The target is peptidyl-tRNA hydrolase from Fungi incertae sedis.

Target sequence: MFIVMRKDLVKVMCVLQWPLGSVVAQGSHAAVAAIWKYREDARVKEYTDNIESMHKVVLSTKNEASLLKMAENLKQKSIPYYLWTEQPENTPTCLATVPVMRSDLGDALKQCSLFR

Starting minibinder sequence: GLEDELEAFLEWFLAEAERNGYEGEEALDFFDEATFEFLKALKRKGYSDEEILEAHAALNAFDNKMDEAYEEEEEREHRRRHLN

In silico complex, binder last:
Amino acid sequence: MFIVMRKDLVKVMCVLQWPLGSVVAQGSHAAVAAIWKYREDARVKEYTDNIESMHKVVLSTKNEASLLKMAENLKQKSIPYYLWTEQPENTPTCLATVPVMRSDLGDALKQCSLFR
Amino acid sequence: GLEDELEAFLEWFLAEAERNGYEGEEALDFFDEATFEFLKALKRKGYSDEEILEAHAALNAFDNKMDEAYEEEEEREHRRRHLN
């Protein structure tokens, strides 16, 4: 499973001195939503059947515009994903793909870097 | 207030980028780092979380415009190279 975080939001959360748990919660929201929405997908069933090995790669992208571009790239490759939005402004904050291999992504997320 | 802070920051950024000769991706990278320092400065001055989030949103909109302008300039330059 690939999770894409907005680097600019993580930096803003750091400036505001929000707890690190807030960052973890964002990625967790996307991951849980993706699994639940696509729970009938064979890839999701296989992933959750092996709970000891539910691997996740957490990536980062620059801002909202680049996150939406990553979402569009995934859509063009027919890779299901969940775009998490925060209320009340309905602001996209992160996304999670259904469980896939890195090779299935092709170049969809090549502009992302590993979240550090 | 906040509008004055944003105006002063953007004015400073454009002058500093020009002075250093930052173009394209270098200017975008510099803006990202400068934005982070600016938001930290707002926090130290006592601006509220809501005001800092508002400032971030405004700077993100400027960043998008700068990104679009860079893409348009690359397109024009590519077109010129193929007109020979």
């Amino acid at each position: 499973m690939f999770i894409v975080m907005r680097k600019d939001l993580v930096k803003v959360m750091c400036v505001l001195q929000w707890p690190l748990g807030s960052v973890v919660a964002q990625g967790s929201h996307a991951a849980v939503a993706a699994i639940w929405k696509y729970r009938e997908d064979a890839r999701v069933k296989e992933y959750t059947d092996n709970i000891e090995s539910m691997h996740k790669v957490v990536l980062s992208t620059k801002n909202e515009a680049s996150l939406l571009k990553m979402a569009e790239n995934l859509k063009q490759k027919s890779i299901p994903y969940y775009l998490w939005t925060e209320q009340p402004e309905n602001t996209p904050t992160c996304l999670a793909t259904v469980p896939v291999m890195r090779s299935d992504l092709g170049d969809a997320l090549k502009q992302c870097s590993l979240f550090r | 207030g906040l509008e004055d802070e944003l105006e002063a920051f953007l004015e400073w950024f454009l002058a500093e980028a020009e002075r250093n000769g930052y173009e394209g991706e270098e200017a975008l990278d510099f803006f990202d780092e400068a934005t982070f320092e600016f938001l930290k400065a707002l926090k130290r001055k006592g601006y509220s979380d809501e005001e800092i989030l508002e400032a971030h949103a405004a700077l993100n909109a400027f960043d998008n415009k700068m990104d679009e302008a860079y893409e348009e300039e690359e397109e024009r330059e590519h077109r010129r190279r193929h007109l020979n």

All structures and outcomes here are computed predictions, not laboratory measurements.

A quick check on the binder changes Asp32→Leu and Asp63→Ser: predicted gain, loss or wash?

Result: A predicted gain, and both changes are kept. Each aspartate formed a salt bridge with target Lys62. Leu32 now rests against that lysine, while Ser63 hydrogen-bonds to target Asn63. Binder Glu25 and Asp29 take over the salt bridges and binder Asn60 bonds to target Arg6, though binder His56 lies less snugly against target Asp8. Neither change can be credited alone.

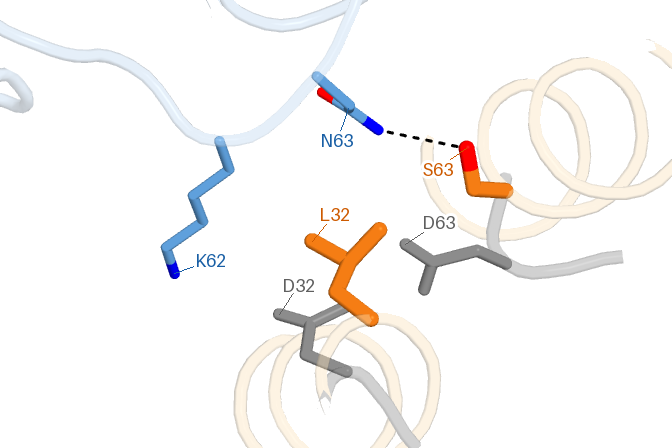
Asp32→Leu and Asp63→Ser beside target Lys62 and Asn63, with old side chains gray, new ones orange and target residues blue. In every panel, a dashed line is a polar contact in that particular model; only those that persist from model to model count as bonds in the text.

Would Asp67→Thr be a gain or a loss for predicted binding?

Result: A large predicted gain, so Thr67 stays. Asp67, on the binder's third helix, lay against target Ala65. Threonine keeps that contact and adds a hydrogen bond to target Asn63. Its combination of methyl and hydroxyl groups probably suits this partly nonpolar, partly polar spot.

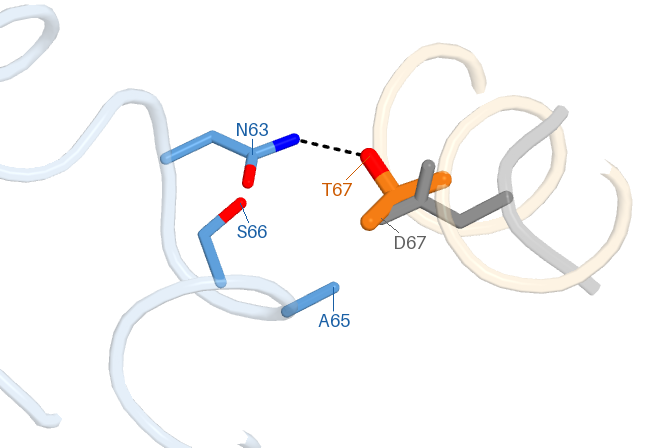
Asp67→Thr with target Asn63, Ala65 and Ser66.

Are Leu53→Asn and Glu71→Lys together favourable for modelled binding?

Result: No, strongly unfavourable, and the variant cannot be placed reliably on the target. In the best design so far, Leu53 leans on target Leu16, while Glu71 only grazes target Lys69 and Gln111. Asparagine may be too polar a partner for leucine, and the new lysine may repel target Lys69.

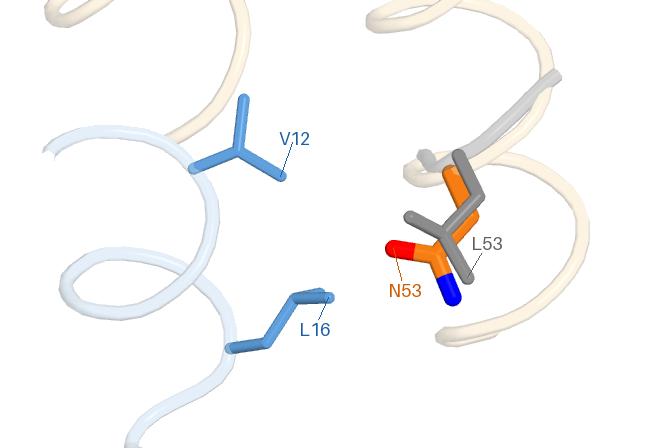
Leu53→Asn laid onto the earlier design's pose, with target Val12 and Leu16.

If we make Lys43→Glu and Asn64→Leu, do we lose predicted affinity?

Result: Yes, predicted affinity falls sharply, and the binder's position becomes uncertain. Binder Lys43 only brushed target Val15, but binder Asn64 sat against target Ala65 and hydrogen-bonded to its backbone. Leucine's side chain cannot make that bond, a plausible cost, although the charge reversal at 43 may also matter.

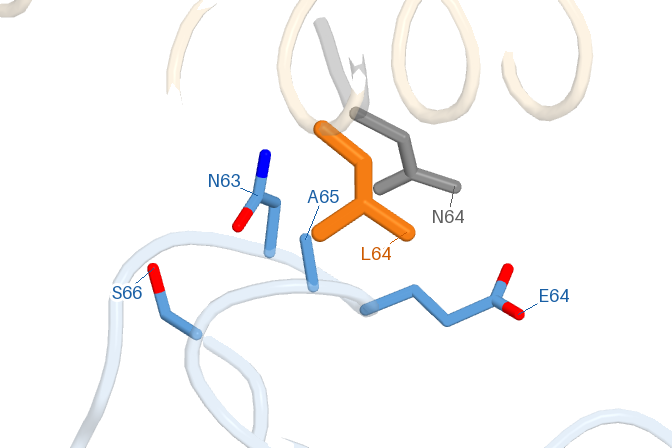
Asn64→Leu laid onto the earlier design's pose, with target Asn63, Glu64, Ala65 and Ser66.

Would Asp29→Glu with Glu75→Arg hurt the binder's modelled grip?

Result: Yes, the modelled grip is much weaker. Glu29 preserves the salt bridge to target Lys62 and also lies against it, as binder Leu28 now does. Arg75 gives up glutamate's salt bridge to target Lys69 and finds no lasting partner. These contacts do not readily explain so large a drop.

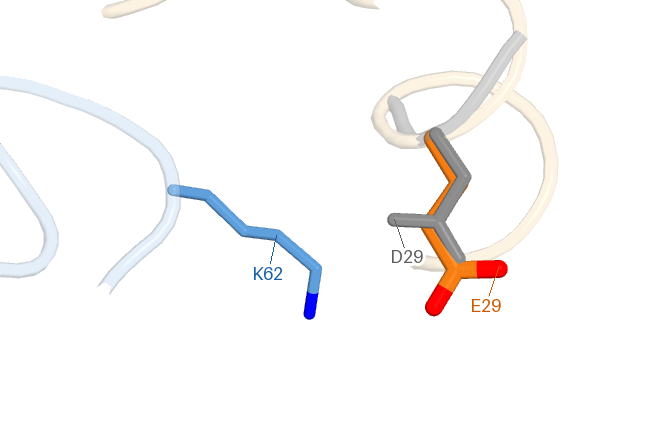
Asp29→Glu beside target Lys62.

Do Glu25→Gln, Asn64→His and Glu71→Met make the binder stick better in the prediction?

Result: No, predicted binding is far worse, with no dependable placement. Gln25 lacks the charge that paired with target Lys62, and histidine's ring may not reproduce binder Asn64's bond to the target Ala65 backbone. Glu71 had only marginal contacts to lose. The three effects cannot be separated.

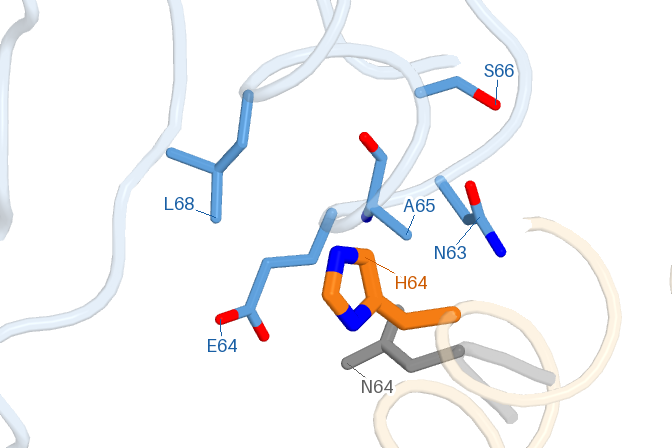
Asn64→His laid onto the earlier design's pose, with target Asn63, Glu64, Ala65, Ser66 and Leu68.

Asn20→Arg, Thr35→Ser and Glu75→Lys: predicted gain, loss or wash?

Result: A predicted gain, and all three join the best design so far. Binder positions 20 and 35 have no steady target contact before or after, and Lys75 gives up the salt bridge to target Lys69. Elsewhere, binder Ile52 now reaches target Val15. The contacts leave the gain largely unexplained, but losing Glu75's bridge is evidently tolerable.

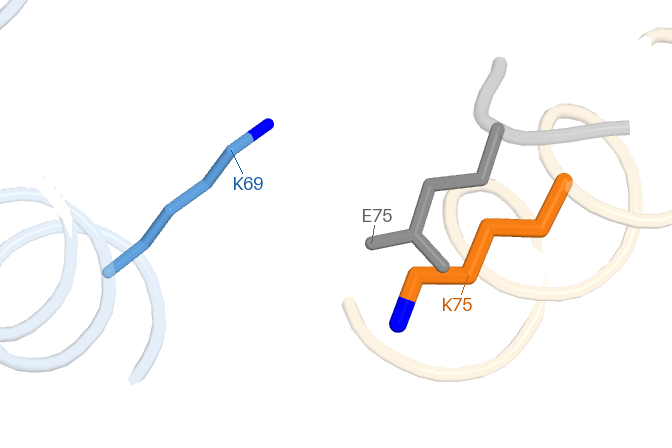
Glu75→Lys with target Lys69.

Would Leu32→Gly with Asn60→Met be a gain or a loss for computed binding?

Result: A large computed loss. Gly32 trades leucine's contact with target Lys62 for a backbone hydrogen bond to target Lys11. Met60 merely skims target Arg6, Asp8 and Leu9, whereas Asn60 bonded to target Arg6 and Glu64. Binder Leu28 and Phe36 gain contacts with target Lys62 and Cys14 respectively, but binder His56 loses its bond to target Asp8. Lost polar bonds and a more flexible second helix could both contribute.

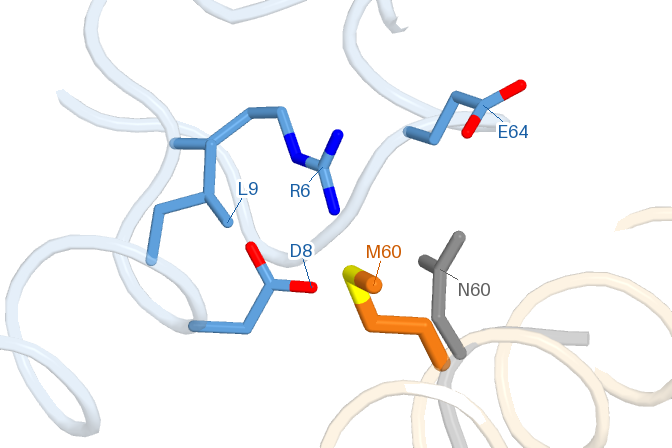
Asn60→Met with target Arg6, Asp8, Leu9 and Glu64.

Is the pairing of Lys43→Arg and His56→Ala favourable for predicted binding?

Result: No, highly unfavourable, and no convincing complex emerges. Arginine keeps the charge at a position on the fringe of target Val15, Leu16 and Gln17. Alanine removes a ring that hydrogen-bonded to target Asp8 and covered target Val12, making it the likelier, though unproven, cause.

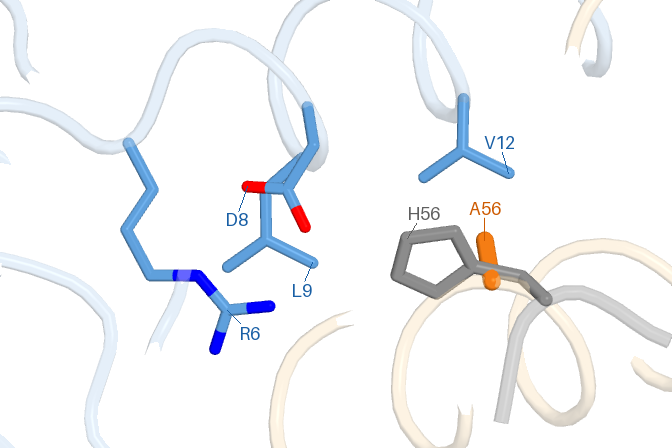
His56→Ala laid onto the earlier design's pose, with target Arg6, Asp8, Leu9 and Val12.

If we make Lys65→Arg, do we lose predicted affinity?

Result: No, predicted affinity stays about level, and the best design so far keeps its lysine. Neither side chain at this third-helix position touches the target consistently, and both are positive, which probably explains the indifference.

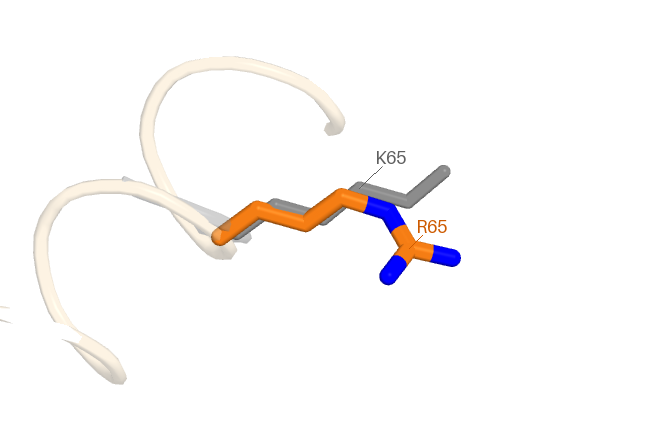
Lys65→Arg, with no target residue close enough to draw.

Would Glu71→Ser hurt the binder's modelled grip?

Result: No, modelled binding holds roughly steady, and the change is not adopted. In the best design so far, Glu71 now forms a salt bridge with target Lys69, which the shorter serine scarcely reaches. That bridge seems to contribute little, perhaps because water competes for the charges.

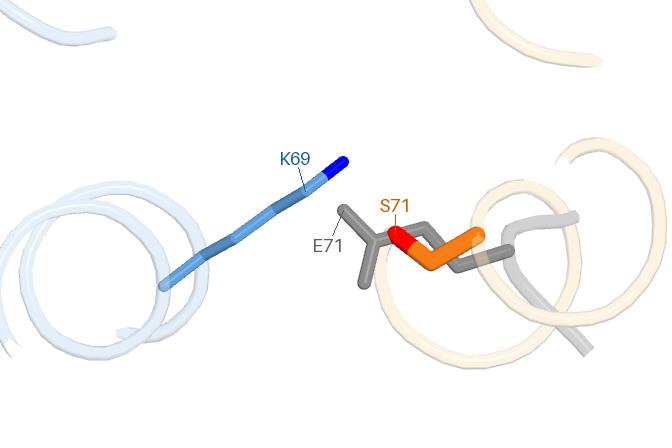
Glu71→Ser with target Lys69.

Do Leu28→Lys, Leu39→Ala and Ser63→Trp make the binder stick better in the prediction?

Result: No, predicted binding is much worse, and where the binder sits is unclear. Lys28 puts a positive charge near target Lys62, which leucine only grazed. Ala39 shortens a side chain that covered target Val12 and Val15. Bulky Trp63 replaces a serine hydrogen-bonded to target Asn63. Any of these could be responsible.

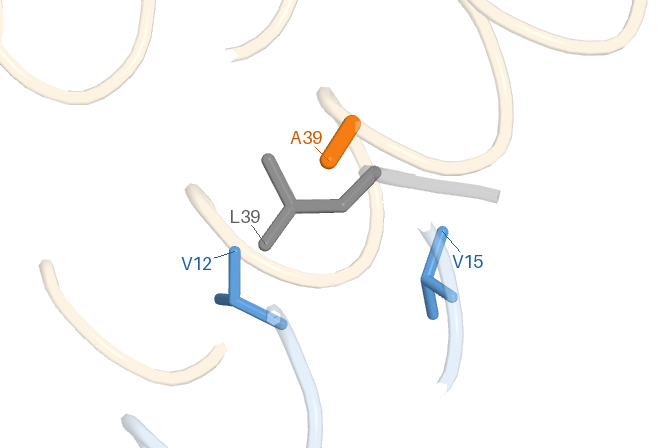
Leu39→Ala with target Val12 and Val15.

What about Phe36→Asp and Leu39→Trp: predicted gain, loss or wash?

Result: A heavy predicted loss. On the second helix, Asp36 still meets target Lys11 but loses phenylalanine's contact with target Val15. Trp39 touches target Val12 and Val15, as leucine did. However, binder Ile52 leaves target Val15 and binder His56 loses its bond to target Asp8, suggesting that the pair disturbs the fit around these valines.

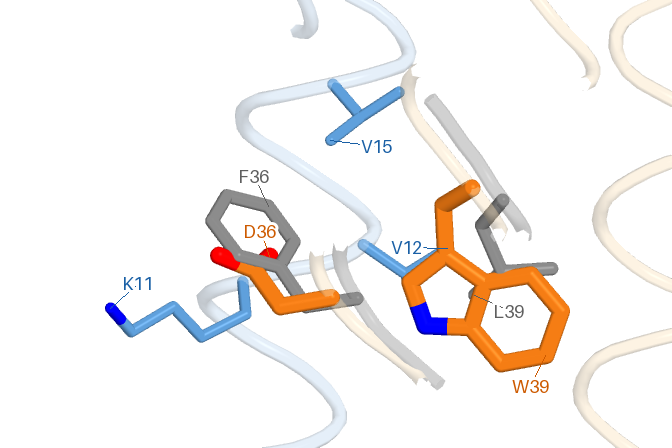
Phe36→Asp and Leu39→Trp with target Lys11, Val12 and Val15.

Would Ile52→Phe be a gain or a loss for computed binding?

Result: A large computed loss. Phenylalanine retains isoleucine's contacts with target Val15 and Leu16 and extends to target Val12, but binder Leu39 loses touch with target Val15. The bigger ring probably crowds its neighbour, so reaching more of the target need not mean fitting it better.

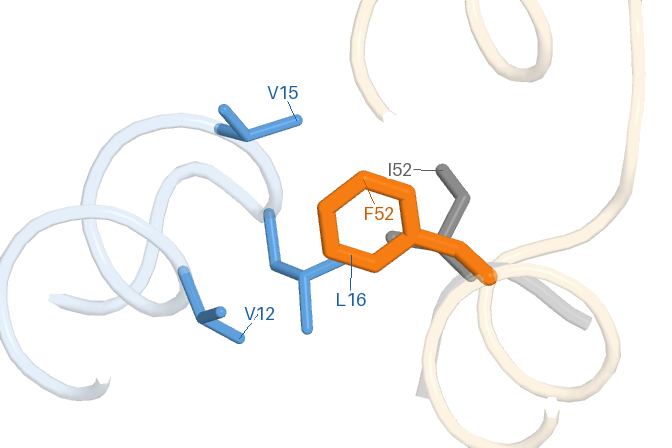
Ile52→Phe with target Val12, Val15 and Leu16.

Are Phe36→Trp and Glu71→Phe favourable for modelled binding?

Result: No, very unfavourable, and the docking becomes unreliable. Phe36 nestled against target Lys11 and Val15, where tryptophan may be too large. Phe71 cannot form the salt bridge to target Lys69, but serine lost that with little effect, so bulk at either position is a more plausible cause.

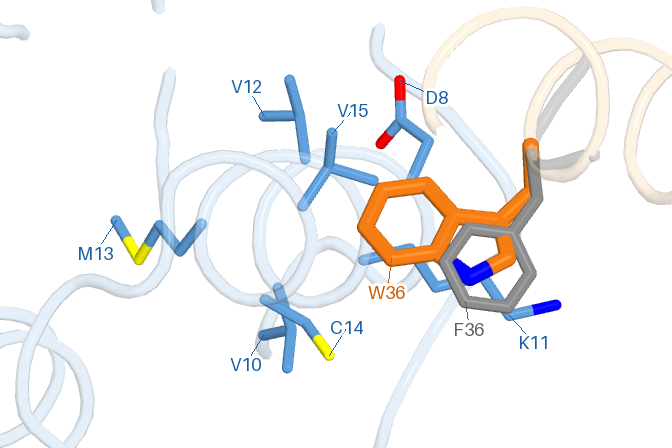
Phe36→Trp laid onto the earlier design's pose, with target Asp8 and the stretch from Val10 to Val15.

If we make Phe36→Trp with Ile52→Met, do we lose predicted affinity?

Result: Yes, predicted affinity drops steeply. Trp36 stays against target Lys11 and Met52 against target Leu16, but both lose target Val15, as does binder Leu39. Binder His56's bond to target Asp8 also disappears. The original side chains seem better shaped to surround that valine.

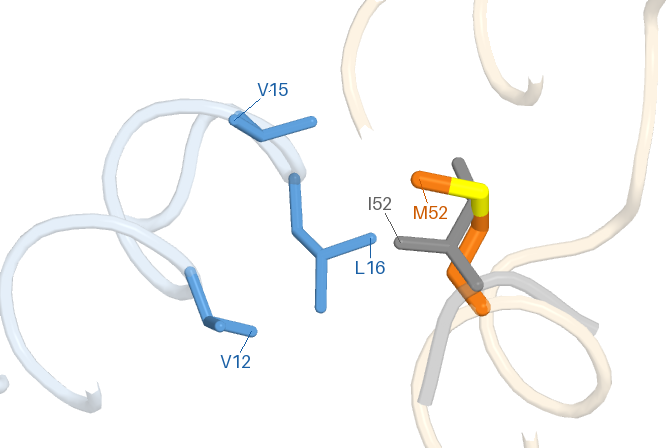
Ile52→Met with target Val12, Val15 and Leu16.

Would Lys43→Phe, Leu53→Phe and Glu71→Arg hurt the binder's modelled grip?

Result: Yes, modelled binding weakens greatly, leaving no trustworthy arrangement. Lys43 lay at the edge of target Val15, Leu16 and Gln17, and Leu53 rested on target Leu16, so the new rings may overfill that area. Arg71 also replaces attraction to target Lys69 with likely repulsion.

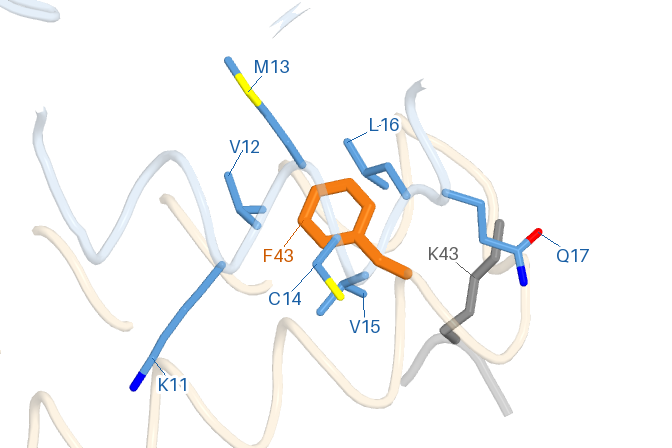
Lys43→Phe laid onto the earlier design's pose, with the target stretch from Lys11 to Gln17.

The best design overall carries Asn20→Arg, Asp32→Leu, Thr35→Ser, Asp63→Ser, Asp67→Thr and Glu75→Lys. Its interface is confidently modelled, and its predicted binding is far better than the starting design's.

Final sequence: GLEDELEAFLEWFLAEAERRGYEGEEALDFFLEASFEFLKALKRKGYSDEEILEAHAALNAFSNKMTEAYEEEEKREHRRRHLN

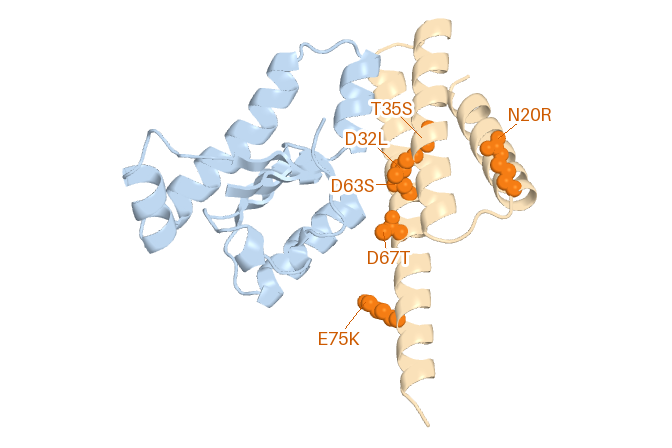
The final complex, with the target pale blue, the binder pale orange and side chains that differ from the start as orange spheres.

The predictions favour a closely fitted nonpolar cover for target Val12, Val15 and Leu16, supplied by binder Phe36, Leu39, Ile52 and Leu53. Beside it, they favour hydrogen-bonding side chains: binder His56 for target Asp8, binder Asn60 for target Arg6 and Glu64, and binder Asn64 for target Glu64 and the Ala65 backbone. Small hydroxyl-bearing residues at binder 63 and 67 suit target Asn63, with Thr67 the clearest individual gain.

Around target Lys62, the favoured arrangement is acidic binder Glu25 and Asp29 with nonpolar Leu32, while binder Glu33 pairs with target Lys11. Salt bridges to target Lys69 appear dispensable.

The predictions argue against enlarging binder Ile52 to phenylalanine. More tentatively, since those changes came in groups, they argue against adding bulk or polarity to the rest of the nonpolar cover, shrinking it, or replacing the hydrogen-bonding residues with nonpolar ones.